The target is a stress-response A/B barrel domain-containing protein from Fusarium: MANRIHRITMFKMPSKDDQAVLLEQYNKLSANQQKDGKPYILSMVVGAADEDARSQGYHFVSKTEFASMEDMKYYDDECKAHNDLKTAVKTLGVQGVLTIYFKPQAIGGVDNA

The starting binder is an antibody Fv, with residues numbered sequentially along each chain: VH: EVQLVQSGAEVKKPGESLKISCKGSGYTFTRYLMHWVRQAPGQRLEWMGSINSSDGKPAYNQKFKDRFVFSLDTSVSTAYLQISSLKAEDTAVYYCARHTNTGMEYWGQGTTVTVSS VL: DIQMTQSPSSVSASVGDRVTITCSASQGVYGDLNWYQQKPGKAPKLLIYHAKYLQSGVPSRFSGSGSGTDFTLTISSLQPEDFATYYCQYDGLFYSTFGGGTKLEIK

Here is the predicted structure of the unmutated complex.
């Protein structure tokens, strides 16, 4: 947990039908992701955003975790399953994408004791 | 089979307008973006922009934000490119293309536009 | 915006030769790089997507490589039908741009 790379990608995607397609693409990503024949994405949580004025037009979010910057670079550059998702997103009505990544600097919550 | 069939060649004078059609068949028209690509004689391919076939929202390359309008008629599975106030530099072949899970896999045959005095 | 620079602009080669064409991006493109073949009077044909994956129906003599900013299309054994112009494309989510093209002429 503490030594992982955490990554958030958010999508401005107003169409509910497009959001459903994107969710299915993330399900395919989860099923097919591999590096050297093995799953390498340590955690993936994906969902449609609930309505909130603070969301600034973002409708959909994925959060992924990687063991290293090397694995995240592989995700960006080489991962076939992620490349398939990236191409499928190009067929959808996307109005914006925000991606950030970080190493945890503080960890908390009752489940992290 | 997936096909994109474009309207025929156009010869126009400067200042006129034209509208190119691109009819898609063999796929669910409203599930894919339609792209427009221009190629002037002897020049590189230029991406002009795209239109979302599901909601009709276009996205334009900044170079083509003026005088170029993308539109749809989903009842006949057709995308349109309208060019107003034609200039000699608009002389080119105009392609529609459909992006798939790989790239711009399906292309129309191209519409040759000649603008001359 | 990202600029794509292709090299060489033209090449003459014989049937059976190995041909290499390069494409450089002005900044990293995260593997969003495609290759197209265009014959005179025809629409472009997708050959390679995501820098290195062969499109269905494309002969295996075509291959792509590279990452970051520098990419290569290779034809391992040139055939007569490979006479064409080749374009690289940055295939971005919000915009796309093509290289200047490489015209392949058969001696």
């Amino acid at each position: 947990m503490a030594n992982r790379i955490h990554r958030i990608t958010m999508f401005k995607m107003p169409s509910k039908d497009d959001q459903a397609v994107l969710l299915e693409q993330y399900n395919k990503l989860s099923a097919n992701q591999q590096k050297d024949g093995k799953p390498y994405i340590l955690s993936m949580v994906v969902g449609a955003a609930d309505e909130d004025a603070r969301s600034q037009g973002y409708h959909f979010v994925s959060k992924t975790e990687f063991a290293s910057m090397e694995d995240m670079k592989y995700y960006d550059d080489e991962c076939k399953a992620h490349n398939d998702l990236k191409t499928a997103v190009k067929t959808l009505g996307v109005q914006g994408v925000l991606t950030i990544y970080f190493k945890p600097q503080a960890i908390g919550g009752v489940d992290n004791a | 089979e997936v096909q994109l069939v474009q309207s025929g060649a156009e010869v126009k004078k400067p200042g006129e307008s034209l509208k190119i059609s691109c009819k898609g068949s063999g796929y669910t028209f409203t599930r894919y973006l339609m792209h427009w690509v221009r190629q002037a004689p002897g020049q590189r391919l230029e991406w002009m922009g795209s239109i979302n076939s599901s909601d009709g929202k276009p996205a334009y390359n900044q170079k083509f934000k003026d005088r170029f309008v993308f539109s749809l008629d989903t009842s006949v599975s057709t995308a349109y490119l309208q060019i107003s106030s034609l200039k000699a530099e608009d002389t080119a072949v105009y392609y529609c293309a459909r992006h798939t899970n790989t790239g711009m896999e399906y292309w129309g045959q191209g519409t040759t536009v000649t603008v001359s005095s | 915006d990202i600029q794509m620079t292709q090299s060489p602009s033209s090449v003459s080669a014989s049937v059976g030769d190995r041909v290499t064409i390069t494409c450089s991006a002005s900044q990293g493109v995260y593997g969003d790089l495609n290759w197209y073949q265009q014959k005179p009077g025809k629409a472009p044909k997708l050959l390679i997507y995501h820098a290195k994956y062969l499109q269905s129906g494309v002969p295996s003599r075509f291959s792509g490589s590279g990452s970051g900013t520098d990419f290569t299309l290779t034809i391992s054994s040139l055939q007569p039908e490979d006479f064409a112009t080749y374009y690289c494309q940055y295939d971005g989510l919000f915009y796309s741009t093509f290289g200047g093209g490489t015209k392949l002429e058969i001696k």

The site centers on a helical stretch of the target carrying Asn83, Lys86, Thr87, Lys90 and Thr91. On one side lie Asp76, Asp77, Glu78 and Lys80; on the other, a loop and strand run from Leu92 to Val97, with Asp18 on a separate helix. All structures and outcomes here are computed, not measured.

## Design 1: light D91R

Light Asp91, in CDR-L3, holds target Lys90 through a salt bridge, a backbone hydrogen bond and packing. The swap to arginine is predicted to be very harmful. No reliable pose emerges, probably because a bulky positive side chain now faces the lysine that aspartate neutralized.

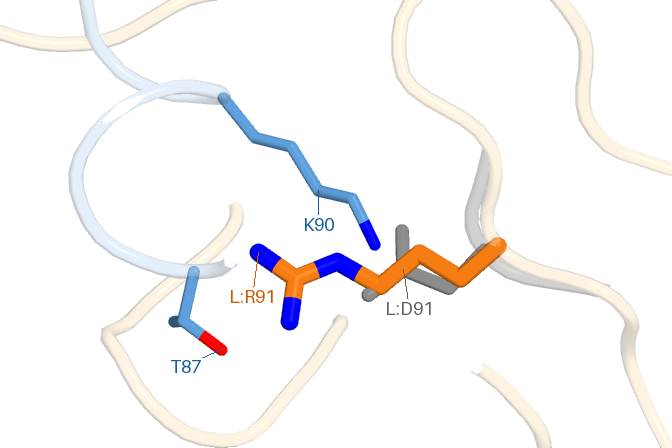
Light D91R is shown near target Thr87 and Lys90, with the old side chain gray, the new one orange and target residues blue. These views use one predicted model apiece and draw its polar contacts as dashes; a bond that most other predictions lack is treated as absent in the text.

## Design 2: heavy T102N

Heavy Thr102, in CDR-H3, only grazes target Thr87. Asparagine here is predicted to be harmless but brings no benefit, so the starting design stays. The contact remains faint, suggesting that either small polar residue will do.

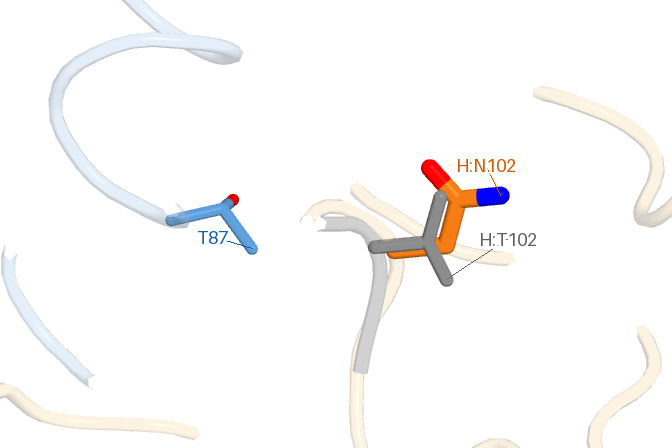
Heavy T102N is shown with target Thr87.

## Design 3: heavy H99Q

Heavy His99, in CDR-H3, packs against target Lys90. With glutamine in its place, the design comes out ahead in the prediction and becomes the best design so far.

Gln99 only brushes the lysine. Light Asp32 also loses its salt bridge to Lys90, light Asp91 its packing there, and heavy Leu33 its packing on target Thr91. A flexible amide may sit more comfortably beside lysine than a ring does, but the contacts do not explain the gain.

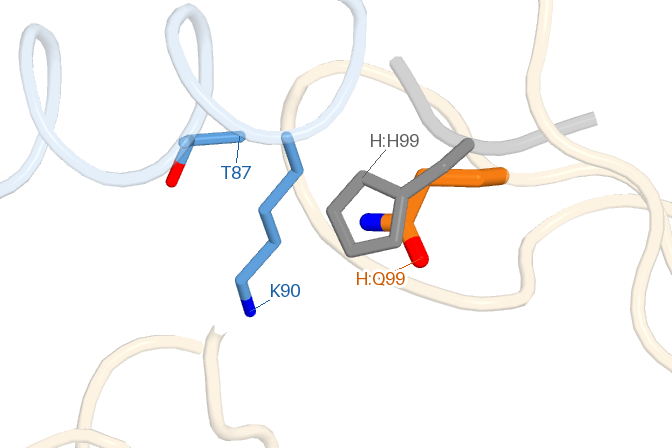
Heavy H99Q is shown with target Thr87 and Lys90.

## Design 4: heavy L33V and light G92I

Heavy Leu33, in CDR-H1, and light Gly92, in CDR-L3, both lightly touch target Lys90. The double swap underperforms the best design so far in silico.

Neither new residue keeps a steady contact. Heavy Asp55 gains a hydrogen bond to target Gln95, but backbone hydrogen bonds vanish from heavy Asn101 to target Thr87 and from light Asp91 to Lys90. Branched side chains may disturb these loops, though the two effects cannot be separated.

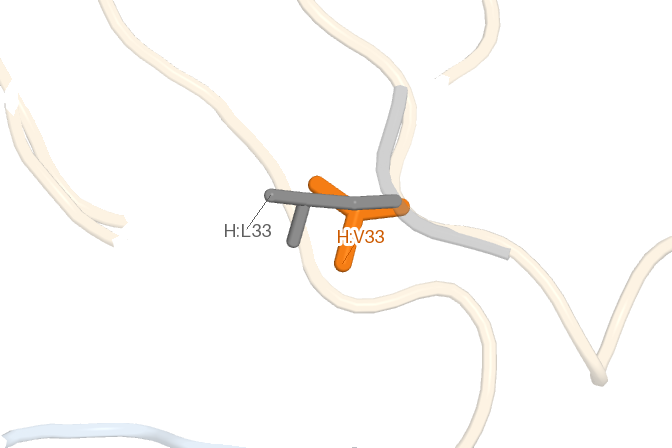
Heavy L33V is shown with the old binder laid onto the new pose and no target residue close enough to draw.

## Design 5: light Y53Q

Light Tyr53, in CDR-L2, packs against target Lys80. Glutamine leaves predicted affinity about the same and is not kept. It makes no steady contact, and light His50 loses its hydrogen bond to target Thr87. Neither interaction appears decisive here.

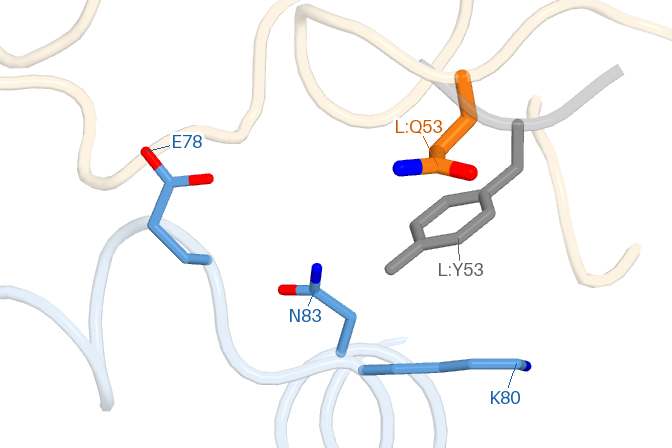
Light Y53Q is shown with target Glu78, Lys80 and Asn83.

## Design 6: light Y30I

Light Tyr30, in CDR-L1, rests on target Asp76 and makes a backbone hydrogen bond to Lys86. Isoleucine brings a large predicted loss. The complex cannot be modelled with confidence; a shorter, wholly nonpolar side chain probably suits this acidic patch less well than tyrosine's long, polar-tipped ring.

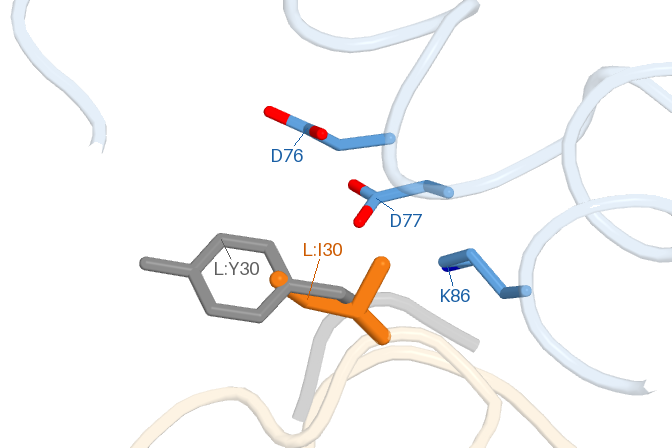
Light Y30I is shown with target Asp76, Asp77 and Lys86.

## Design 7: heavy K57R

Heavy Lys57, in CDR-H2, just reaches target Gln95. The arginine design finishes level in the prediction and is set aside. Arg57 packs on Gln95, and heavy Gln99 now packs on target Lys90, but this closer contact seems to add little.

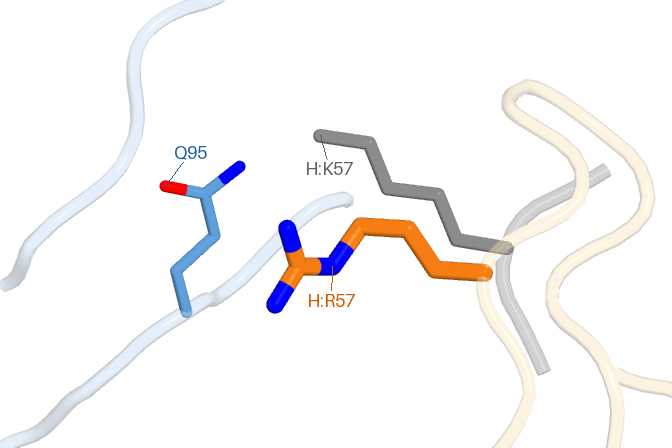
Heavy K57R is shown with target Gln95.

## Design 8: light H50T

Light His50, in CDR-L2, packs on target Asn83 and hydrogen-bonds to Thr87. Threonine is expected to reduce affinity sharply, and no convincing pose remains. Those target residues lie about one helical turn apart, a span that the imidazole ring can cover but threonine probably cannot.

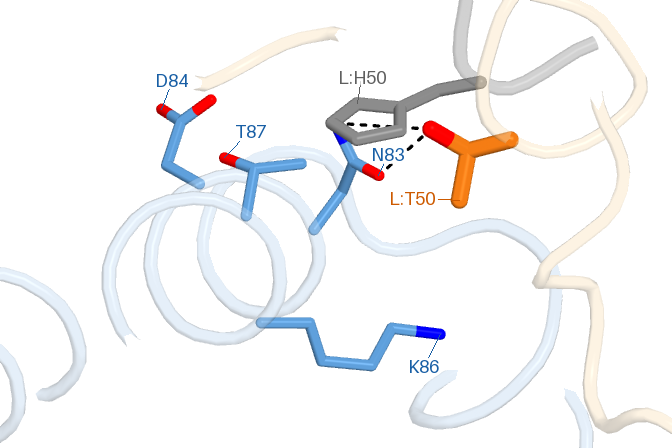
Light H50T is shown with target Asn83, Asp84, Lys86 and Thr87.

## Design 9: light L93V

Light Leu93, in CDR-L3, packs against target Val89 and Lys90. The valine design falls far behind in the prediction, without a dependable pose. Greasiness alone seems insufficient: valine is shorter and branches next to the backbone, so it may not reach the surface that leucine covers.

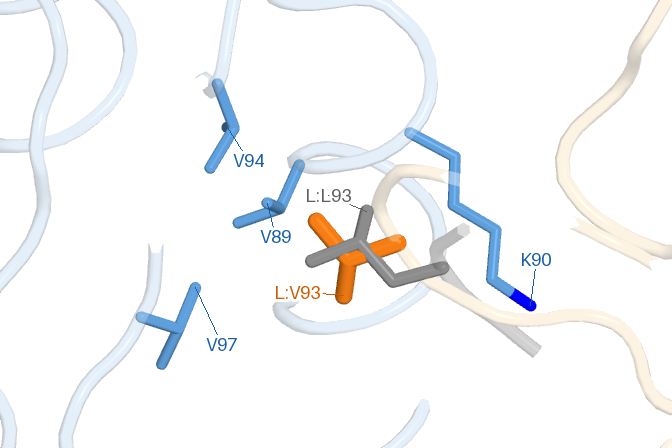
Light L93V is shown with target Val89, Lys90, Val94 and Val97.

## Design 10: heavy N101H and light L93D

Heavy Asn101, in CDR-H3, packs on target Thr87 and makes a backbone hydrogen bond to it, while light Leu93 lies against target Val89 and Lys90. Together these swaps are predicted to be severely harmful.

The placement of the antibody becomes uncertain. A short, charged aspartate against a nonpolar patch is a plausible cause, consistent with the sensitivity seen in design 9, but the histidine may also contribute.

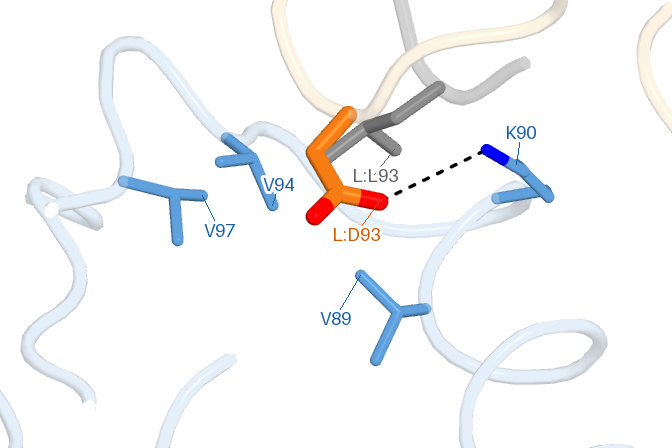
Light L93D is shown with target Val89, Lys90, Val94 and Val97.

## Design 11: light G92E

Light Gly92 makes only glancing contact with target Lys90. Glutamate here underperforms badly in silico and yields no trustworthy pose, although its charge might seem to suit the lysine. As the isoleucine of design 4 also hints, this loop may need glycine's small size or backbone freedom.

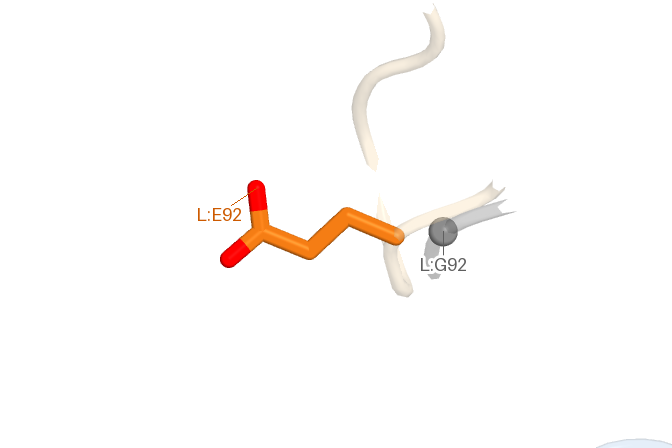
Light G92E is shown with no target residue close enough to draw.

## Design 12: heavy T100E

Heavy Thr100, in CDR-H3, skims target Thr87. Glutamate is expected to enhance affinity, and it joins H99Q in the best design so far.

Glu100 itself only brushes target Thr87 and Thr91, and heavy Asn101 loses its backbone hydrogen bond to Thr87. Elsewhere, heavy Arg31 forms a salt bridge with target Asp18, heavy Ser54 hydrogen-bonds to the same aspartate, and heavy Asn52 bonds to the backbone of target Lys90. The benefit is probably indirect, arising from how the heavy loops settle.

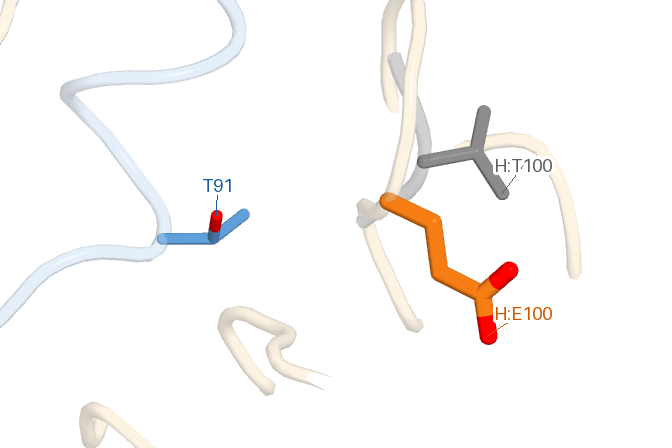
Heavy T100E is shown with target Thr91.

## Design 13: heavy R31Y and N101K

Heavy Arg31, in CDR-H1, pairs with target Asp18, and heavy Asn101 now barely meets target Thr87. Swapping both gives a large predicted loss.

Lys101 packs on Thr87 and restores the backbone hydrogen bond, but Tyr31 merely grazes target Thr91. Both Arg31's salt bridge and heavy Ser54's bond to Asp18 disappear, and heavy Asn52 shifts from the target backbone at Lys90 and Leu92 to Thr91. Releasing Asp18 may be the cost, though this pair cannot establish it.

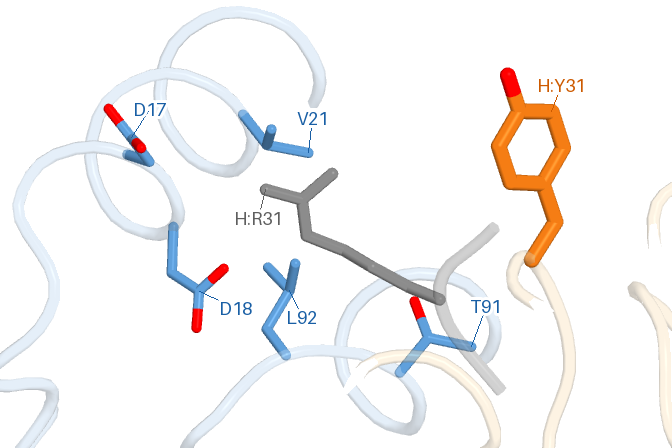
Heavy R31Y is shown with target Asp17, Asp18, Val21, Thr91 and Leu92.

## Design 14: heavy R31Y and S54R

Heavy Arg31 bridges to target Asp18, while heavy Ser54, in CDR-H2, hydrogen-bonds to Asp18 and packs on target Leu92. This design comes out behind the best design so far in the prediction.

Arg54 takes over the salt bridge, with Tyr31 scarcely touching target Thr91. Heavy Asn52 trades the backbone of target Lys90 for that of Thr91, and light Phe94 leaves target Val97. Supplying the charge from another loop apparently does not reproduce the earlier fit.

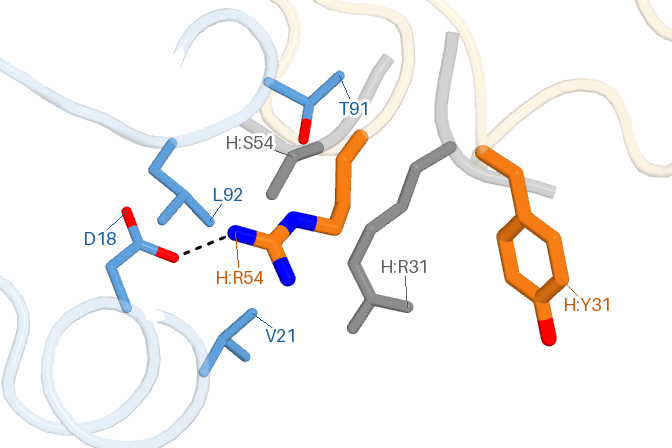
Heavy S54R and R31Y are shown with target Asp18, Val21, Thr91 and Leu92, the old binder laid onto the new pose.

## Design 15: heavy R31Y

Here heavy Arg31, the partner of target Asp18, is swapped alone. Predicted affinity drops steeply.

Tyr31 finds no steady contact, heavy Ser54 releases Asp18, and heavy Asn52 again moves to the backbone of target Thr91. This swap alone is thus enough for a loss like that of design 13. The milder loss in design 14 suggests that Arg54 partly compensates, and that a positive charge facing Asp18 matters.

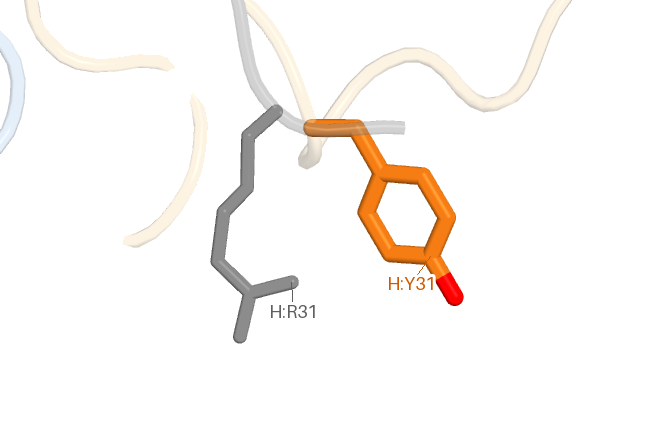
Heavy R31Y is shown with the old binder laid onto the new pose and no target residue close enough to draw.

## Design 16: heavy Y32S and K57N

Heavy Tyr32, in CDR-H1, now only grazes target Thr91, as heavy Lys57 does target Gln95. The pair of swaps outperforms the best design so far in silico and is kept.

Both smaller residues retain those faint contacts. Light Tyr30 gains packing on target Asp77 and loses its backbone hydrogen bond to Lys86. Trimming large, little-used side chains may let the antibody settle differently, but the contacts give no clear explanation, and neither swap can be credited alone.

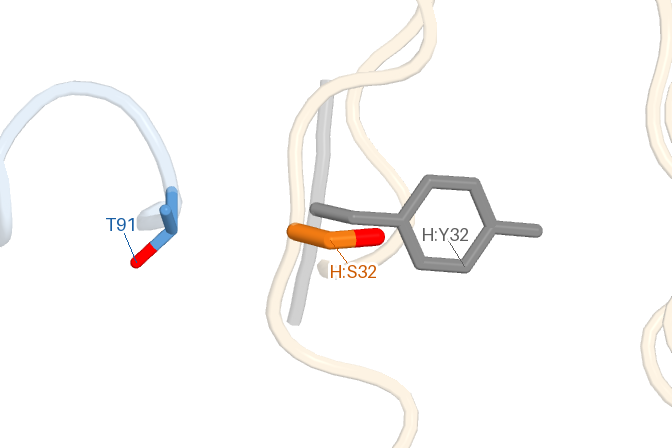
Heavy Y32S is shown with target Thr91.

## What the predictions favor

The best design overall carries heavy Y32S, K57N, H99Q and T100E, with the light chain unchanged: VH: EVQLVQSGAEVKKPGESLKISCKGSGYTFTRSLMHWVRQAPGQRLEWMGSINSSDGNPAYNQKFKDRFVFSLDTSVSTAYLQISSLKAEDTAVYYCARQENTGMEYWGQGTTVTVSS VL: DIQMTQSPSSVSASVGDRVTITCSASQGVYGDLNWYQQKPGKAPKLLIYHAKYLQSGVPSRFSGSGSGTDFTLTISSLQPEDFATYYCQYDGLFYSTFGGGTKLEIK

It comes out far ahead of the start in the prediction, although its modelled interface is only moderately confident.

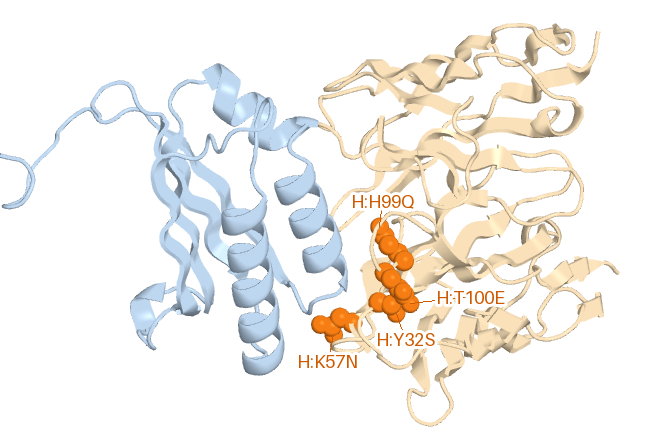
The final complex is shown with the target pale blue, the binder pale orange and side chains that differ from the start as orange spheres.

The predictions favor matched charges: light Asp91 against target Lys90, and heavy Arg31 against target Asp18. Light Asp32 and Lys52 add modelled salt bridges to target Lys86 and Glu78, though neither is swapped. Shape matters too, with light Tyr30 lying over target Asp76 and Asp77, light His50 spanning target Asn83 and Thr87, and light Leu93 covering target Val89, Lys90, Val94 and Val97 beside light Phe94. Light position 92 appears best left as glycine.

The predicted gains come from heavy positions with little direct contact in the final model: glutamine at 99, glutamate at 100, and small polar residues at 32 and 57 together. Heavy 102 and light 53 tolerate the polar swaps tried. The predictions argue against reversing the charge at light 91, removing it at heavy 31, adding a side chain at light 92, or shortening those at light 30, 50 and 93.